# Substitutions in a nanobody designed against a bacterial response regulator

The target is a bacterial response regulator, or possibly one domain of it.

Target sequence: MKKILVVEDDPVNQMILMDFLAANGYQTIAAASGPEGIEQFDKTGPDLCLVDVQLPRKNGFELVREIKSRGTSTPVLLMSAVYTDQDQSTRTVQLGTLADGYLTKPFDLVYLLAQVRQLLGEASG

Starting nanobody, numbered sequentially along the chain: QVQLQESGGGLVQAGGSLRLSCAASGSFDDLNVVGWYRQAPGKQRELVAHSYGDRLRNYADSVKGRFTISRDNAKNTVYLQMNSLKPEDTAVYYCNARRYESIFNSDEYWGQGTQVTVSS

The predicted pose of the binder on its target:
Amino acid sequence: MKKILVVEDDPVNQMILMDFLAANGYQTIAAASGPEGIEQFDKTGPDLCLVDVQLPRKNGFELVREIKSRGTSTPVLLMSAVYTDQDQSTRTVQLGTLADGYLTKPFDLVYLLAQVRQLLGEASG
Amino acid sequence: QVQLQESGGGLVQAGGSLRLSCAASGSFDDLNVVGWYRQAPGKQRELVAHSYGDRLRNYADSVKGRFTISRDNAKNTVYLQMNSLKPEDTAVYYCNARRYESIFNSDEYWGQGTQVTVSS
Repeated sequence: MKKILVVEDDPVNQMILMDFLAANGYQTIAAASGPEGIEQFDKTGPDLCLVDVQLPRKNGFELVREIKSRGTSTPVLLMSAVYTDQDQSTRTVQLGTLADGYLTKPFDLVYLLAQVRQLLGEASG
Repeated sequence: QVQLQESGGGLVQAGGSLRLSCAASGSFDDLNVVGWYRQAPGKQRELVAHSYGDRLRNYADSVKGRFTISRDNAKNTVYLQMNSLKPEDTAVYYCNARRYESIFNSDEYWGQGTQVTVSS
């Protein structure tokens, strides 16, 4: 059973994401912050990370960088809002060089599942 | 656009039971997260129970095994069955609901509250 680490600070959004992925055959691991995310990554060795860029006080870009610094091939799928200013352009370039995929908020859970399956190399069944 | 109206509160002896109801005006089927919160005098509002869809239920540790959240889509109503009530359950109970059109796109609604008083 593939393991998915979900890093999301809103507890209702986290519950919905985790419940949906669990119902579709994945083991789910929760983290509500960047530091908890890296702790759970190191502890559990997930097969995919689903990371919210908009985490309070610490952005998800830093978490992606820390995960990738472990020399891992573990796919990272980012959840991000569209930004329209200079700060978004800089973050988007950094994000695009590190993350394995993007979900632009808001998105459908069916689309999330398709992206997860693609990144895990799972055929549509 | 959605209004939530709670009922079923009141005075009850310790060990007794109450069922709170929360009626929703408007479309109920797309309220896919429903829950109950409570606030005792001088305390912060705290989660009691919430549910997502027809299967996922989550409860505060202090009420597990005693309280049950449920919904009746035909009546546009959410219930909180409260059994084995204790004086520390005394609080104003608030109904809460969220409408998710997609993940990260939701509206949130609150009821006005109903008083529950558990006498020893």

All structures and effects on binding are estimates from a structure prediction model, and none has been measured.

## S102R+F104Y

The S102R+F104Y mutant is predicted to bind more strongly than the starting nanobody. In CDR3, Ser102 only grazes the target's Pro106–Asp108 loop, whereas Arg102 lies against Pro106 and Phe107, hydrogen-bonds to the Pro106 backbone and forms a salt bridge with Asp108. Tyr104 keeps the phenylalanine's contacts with target Glu8, Asn13, Met79, Lys105 and Phe107, and adds a contact with Pro106 and a hydrogen bond to Glu8. Either substitution could account for the gain, and together they form the new parent sequence.

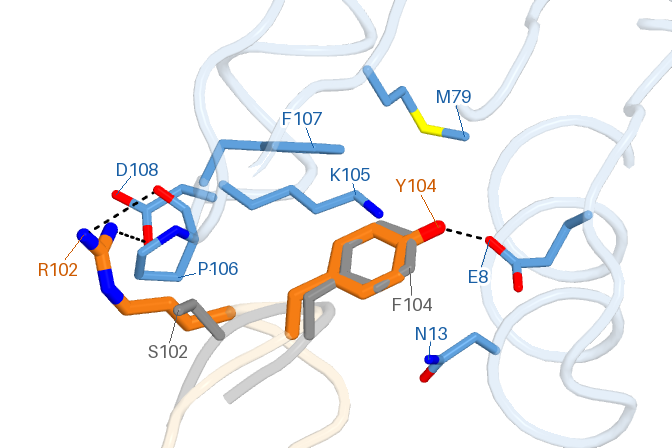
S102R+F104Y near target Glu8, Pro106 and Asp108, with old side chains in gray, new ones in orange and target residues in blue. Dashes in these pictures mark polar contacts in a single prediction; the discussion ignores those that don't recur across predictions.

## Y100W

Grafting Y100W onto the parent sequence greatly loosens its predicted grip on the target. In the parent, CDR3 residue Tyr100 rests against target Ile16, Phe20 and Leu109 and hydrogen-bonds to Asp19 and the Phe20 backbone. The mutant cannot be placed reliably on the target, perhaps because tryptophan is bulkier and lacks the hydroxyl.

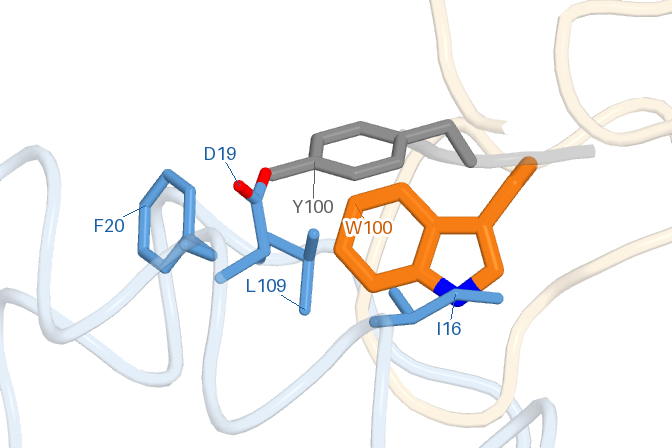
Y100W overlaid on the parent's pose, with target Ile16, Asp19, Phe20 and Leu109.

## R98I+I103Q

Modelled with the target, R98I+I103Q appears to be a much weaker binder, with no dependable binding position. In the parent's CDR3, Arg98 forms a salt bridge with target Asp10, hydrogen-bonds to Asn13 and touches Val12. Ile103 sits among target Asn13, Ile16, Leu17, Phe107 and Leu109, with a backbone hydrogen bond to Phe107. The mutant both removes a paired charge and brings a polar amide to a largely hydrophobic patch, and either could be responsible.

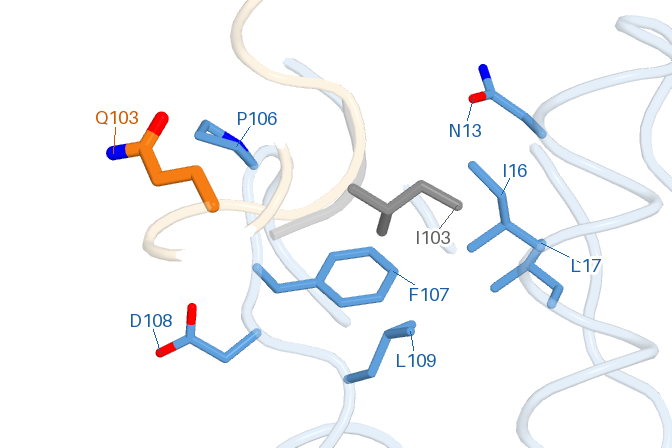
I103Q overlaid on the parent's pose, with target Ile16, Leu17, Phe107 and Leu109.

## R98K+Y104Q

According to the model, R98K+Y104Q sharply decreases binding and leaves the complex poorly defined. Lysine keeps the charge that faces target Asp10 but lacks arginine's branched hydrogen-bonding group. Glutamine can form hydrogen bonds but has no ring to lay against target Met79 and Phe107. This mutant does not separate the two effects.

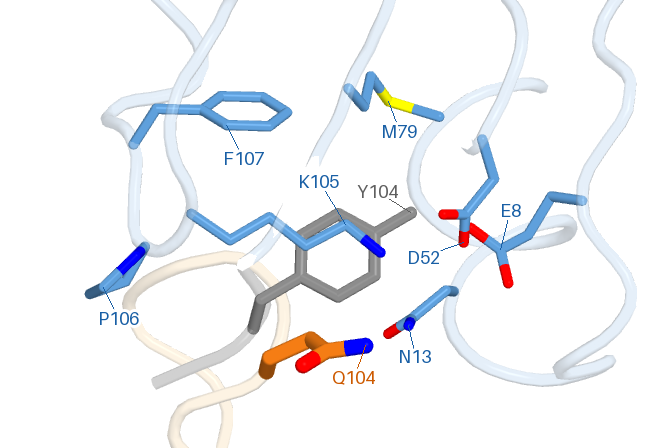
Y104Q with target Glu8, Asn13, Met79, Lys105 and Phe107.

## Y104L

Engineered into the parent sequence, Y104L is predicted to loosen binding severely, and no trustworthy complex emerges. Leucine is hydrophobic, but it is shorter than tyrosine and cannot hydrogen-bond to target Glu8. Since the starting design is modelled in place with phenylalanine here, the aromatic ring probably matters beyond the hydroxyl it carries.

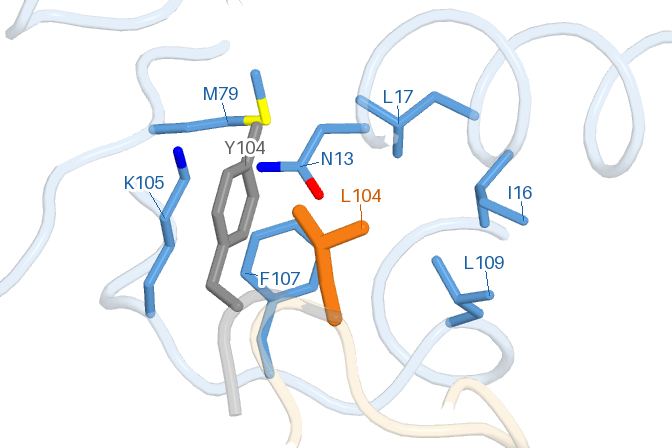
Y104L with target Asn13, Met79, Lys105 and Phe107.

## H50D+E101N

The H50D+E101N mutant is expected to bind more weakly than the parent sequence. His50 in CDR2 touches target Val12 and Met15, while Asp50 finds no lasting partner. In CDR3, the backbone hydrogen bond from Glu101 to target Leu109 disappears, and Asn101 merely brushes Asp108. Nearby contacts also rearrange, with binder Leu56 leaving target Met15 and Asp19 for Pro11. A carboxylate probably suits the nonpolar Val12–Met15 surface poorly, though either substitution may cause the loss.

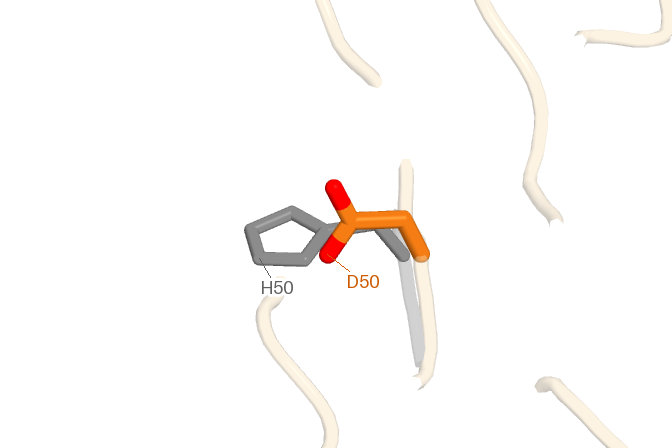
H50D with the parent overlaid on the mutant's pose, where no target residue is near enough to be drawn.

## L56M+I103K

Adding L56M+I103K greatly weakens the predicted hold on the target, and the mutant's position is uncertain. Leu56 in CDR2 lies against target Met15 and Asp19, and methionine is a fairly conservative replacement. Lys103 would bring a charge to the hydrophobic patch around target Ile16 and Phe107, making it the likelier cause, although neither substitution is tested alone.

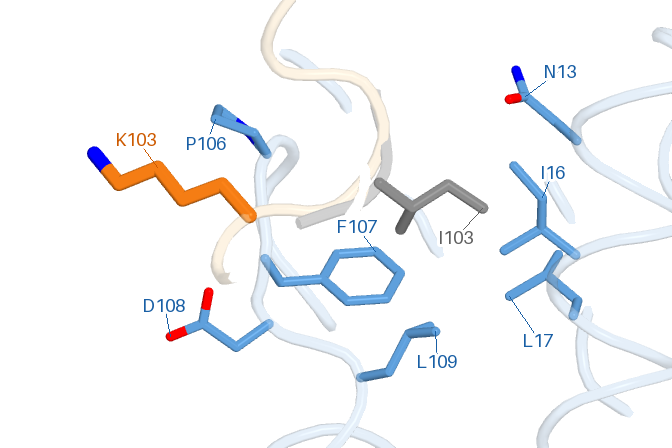
I103K overlaid on the parent's pose, with target Ile16, Leu17, Phe107 and Leu109.

## Y100L

The modelled Y100L mutant seems a far weaker binder and cannot be positioned with confidence. Leucine could in principle meet target Ile16 and Leu109, but it cannot reproduce the hydrogen bonds to Asp19 and the Phe20 backbone. Together with Y100W, this suggests that the site favors tyrosine's shape and hydroxyl over hydrophobic bulk alone.

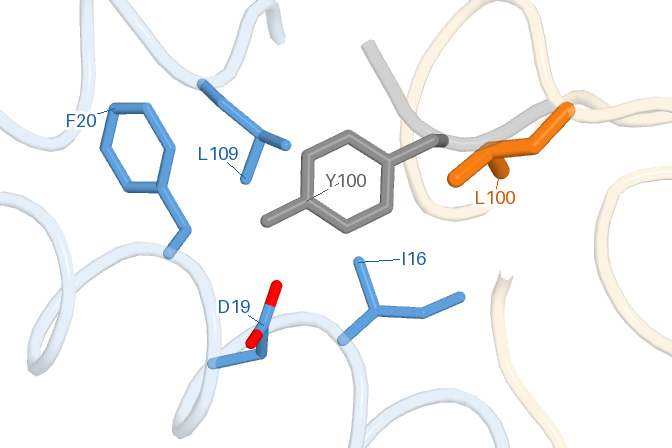
Y100L with target Ile16, Asp19, Phe20 and Leu109.

## Y100N+I103A

The model indicates that Y100N+I103A strongly reduces binding, leaving no reliable complex. Asparagine is polar but much shorter than tyrosine, and alanine retains little of isoleucine's surface. Both original residues touch target Ile16 and Leu109, so the mutant probably leaves that patch uncovered. The share of each substitution is unknown.

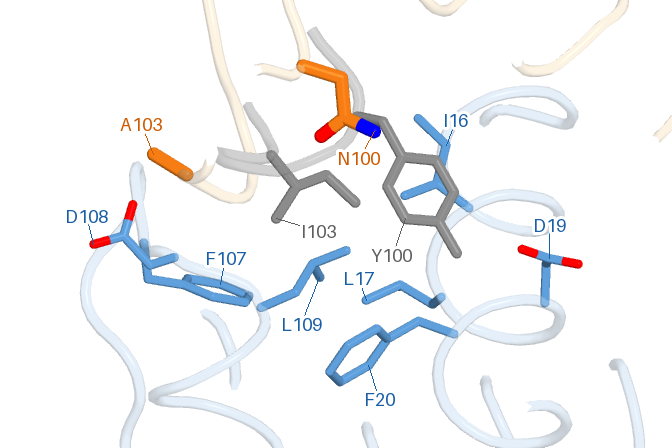
Y100N+I103A overlaid on the parent's pose, with target Ile16, Asp19, Phe107 and Leu109.

## R55K

Introduced into the parent sequence, R55K markedly loosens predicted binding, and the model finds no convincing placement. Arg55 in CDR2 forms a salt bridge with target Asp19. Lysine keeps the charge but may lack the reach or geometry for this pairing. A single contact does not fully explain so large a loss.

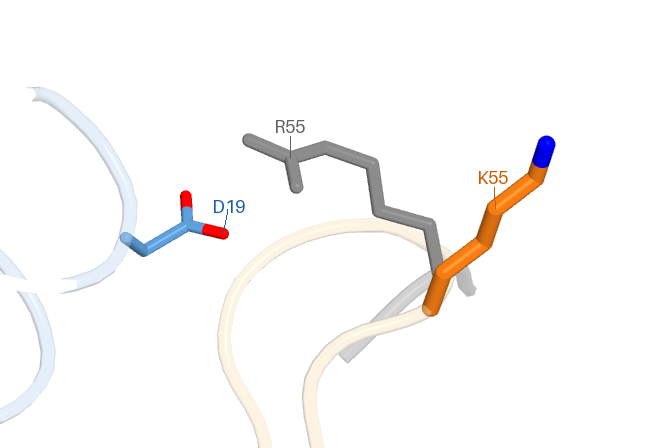
R55K with target Asp19.

## S106Y

The S106Y mutant is predicted to bind much more strongly than the parent sequence. Ser106 in CDR3 has no persistent contact with the target, and Tyr106 only skims target Asp10 and Asn13. Binder Val33 also loses a contact with target Ile16. These changes do not explain the gain, although the ring might help support the CDR3 conformation. S106Y joins S102R+F104Y in the parent sequence.

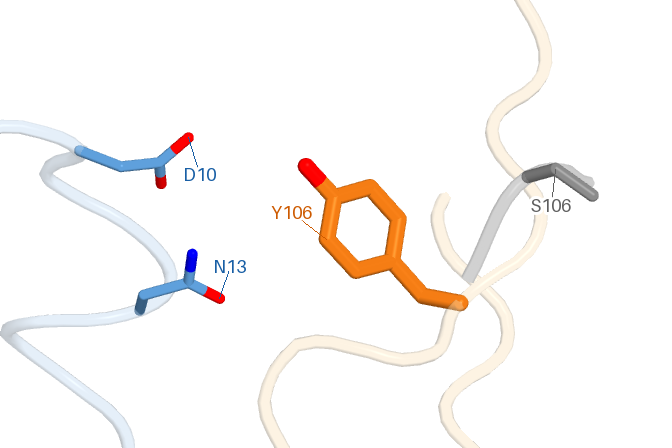
S106Y with the previous parent overlaid on the mutant's pose, beside target Asp10 and Asn13.

## R98K

Grafting R98K alone onto the new parent sequence greatly loosens its predicted grip. Arg98 pairs with target Asp10 and touches Val12, whereas Lys98 holds neither contact. Binder Tyr52 gains a contact with target Asp19, which evidently does not compensate. Positive charge alone therefore seems insufficient at position 98.

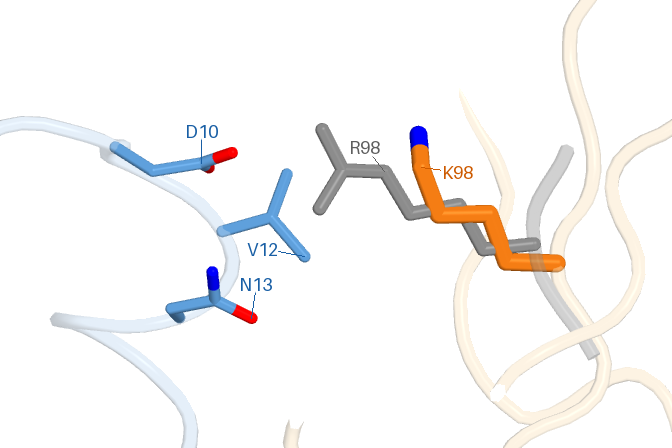
R98K with target Asp10, Val12 and Asn13.

## R98L

In the modelled complex, R98L appears to be a weaker binder, though the loss is smaller than with R98K. Leu98 gives up the salt bridge with target Asp10 but lies against Val12 and Ile16. The nanobody shifts, so that its His50 leaves target Val12 and hydrogen-bonds to Asp19, while Val33 and Leu47 lose their contacts. Arginine probably supplies both charge pairing and nonpolar contact, of which leucine retains one and lysine neither.

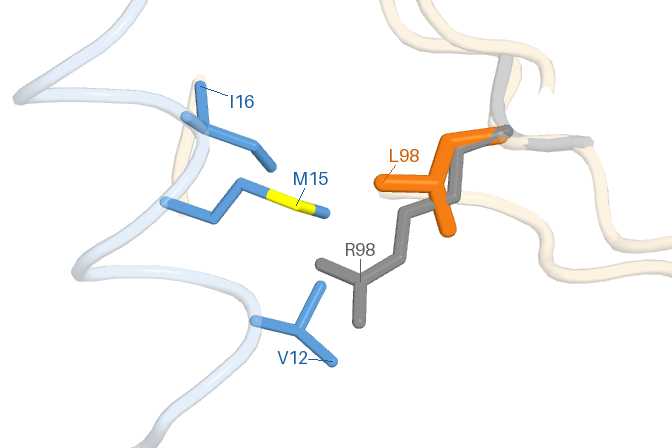
R98L with the parent overlaid on the mutant's pose, beside target Val12, Met15 and Ile16.

## V33A

According to the model, V33A increases binding. Val33 in CDR1 presses against target Val12, which the smaller Ala33 only just reaches. In CDR2, Asn58 gains a contact with target Met15 and Tyr52 loses one. Less bulk may let the nanobody settle more favorably against this helix, but the contacts do not establish a cause. V33A is carried into the parent sequence.

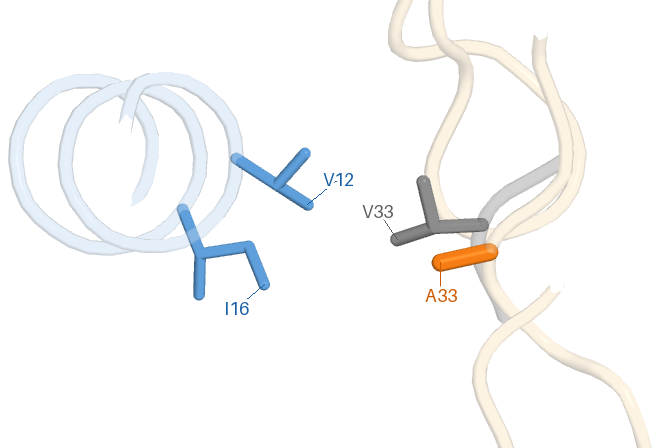
V33A with target Val12 and Ile16.

## L56K+I103D

Built into the parent sequence, L56K+I103D is expected to loosen binding substantially. Lys56 forms a salt bridge with target Asp19 but loses leucine's contact with Met15. Asp103 gives up isoleucine's contacts with target Asn13, Ile16 and Leu109, and only grazes Phe107 and Asp108. Binder Tyr104 also loses its close contact with target Glu8. A carboxylate beside a hydrophobic patch and an acidic residue is a plausible cause, but L56K may contribute.

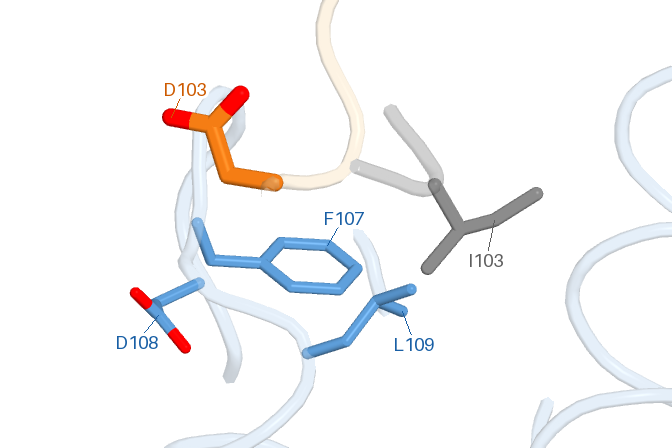
I103D with the parent overlaid on the mutant's pose, beside target Phe107, Asp108 and Leu109.

## Y52F

The Y52F mutant is predicted to bind about as strongly as the parent sequence. Tyrosine and phenylalanine at this CDR2 position both rest against target Ile16, suggesting that the hydroxyl adds little. The parent keeps Tyr52.

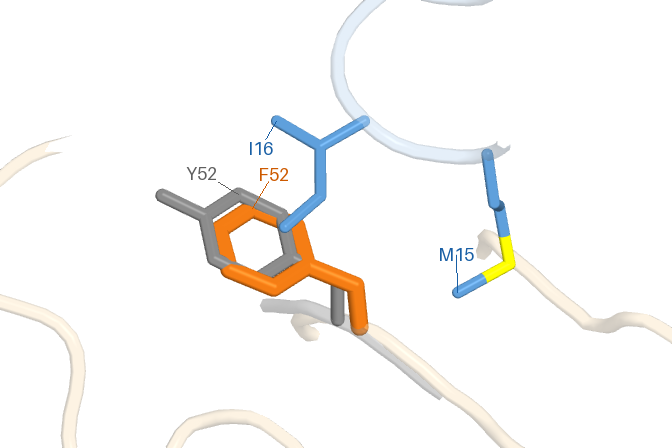
Y52F with target Met15 and Ile16.

## Final design

The best design is V33A+S102R+F104Y+S106Y. It is predicted to bind far more strongly than the starting nanobody, and its interface is modelled with confidence.

Final sequence: QVQLQESGGGLVQAGGSLRLSCAASGSFDDLNAVGWYRQAPGKQRELVAHSYGDRLRNYADSVKGRFTISRDNAKNTVYLQMNSLKPEDTAVYYCNARRYERIYNYDEYWGQGTQVTVSS

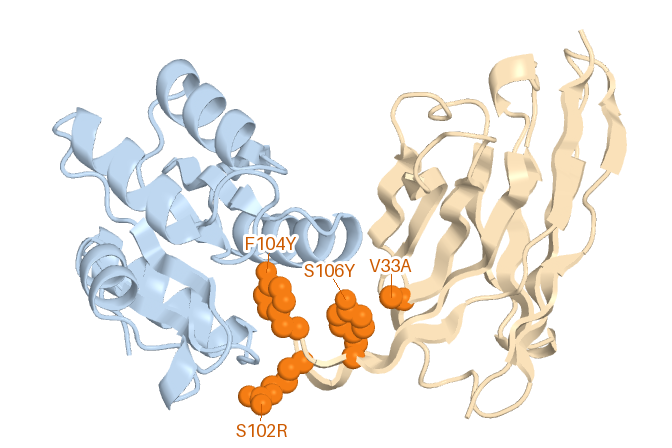
The final complex, with the target in pale blue, the nanobody in pale orange and the substituted side chains as orange spheres.

## What the predictions favor against this target

CDR3 carries most of the interface. The predictions favor arginine at binder position 98, paired with target Asp10, and tyrosine at 100, which in the final model touches target Val12 and Ile16 and hydrogen-bonds to Asn13. Position 104 favors an aromatic ring beside target Met79 and Phe107, with tyrosine also bonding to Glu8. Position 103 appears to need a hydrophobic side chain such as isoleucine against target Ile16, Phe107 and Leu109, although it is only varied alongside other positions. Binder Arg102, introduced together with Tyr104, covers target Pro106 and Phe107, but its salt bridge with Asp108 is absent from the final model.

Around this core, binder Leu47, His50, Leu56 and Asn58 line the target helix from Pro11 to Asp19, and either tyrosine or phenylalanine serves at 52. Alanine at 33 and tyrosine at 106 both improve predicted binding despite little direct contact.

The predictions argue against lysine in place of binder Arg55 or Arg98, leucine at 98, 100 or 104, and tryptophan at 100. More tentatively, they disfavor small, polar or charged residues at 103 and an acidic residue at 50. At the central positions, shape and hydrogen-bonding geometry appear to matter as much as charge or hydrophobicity.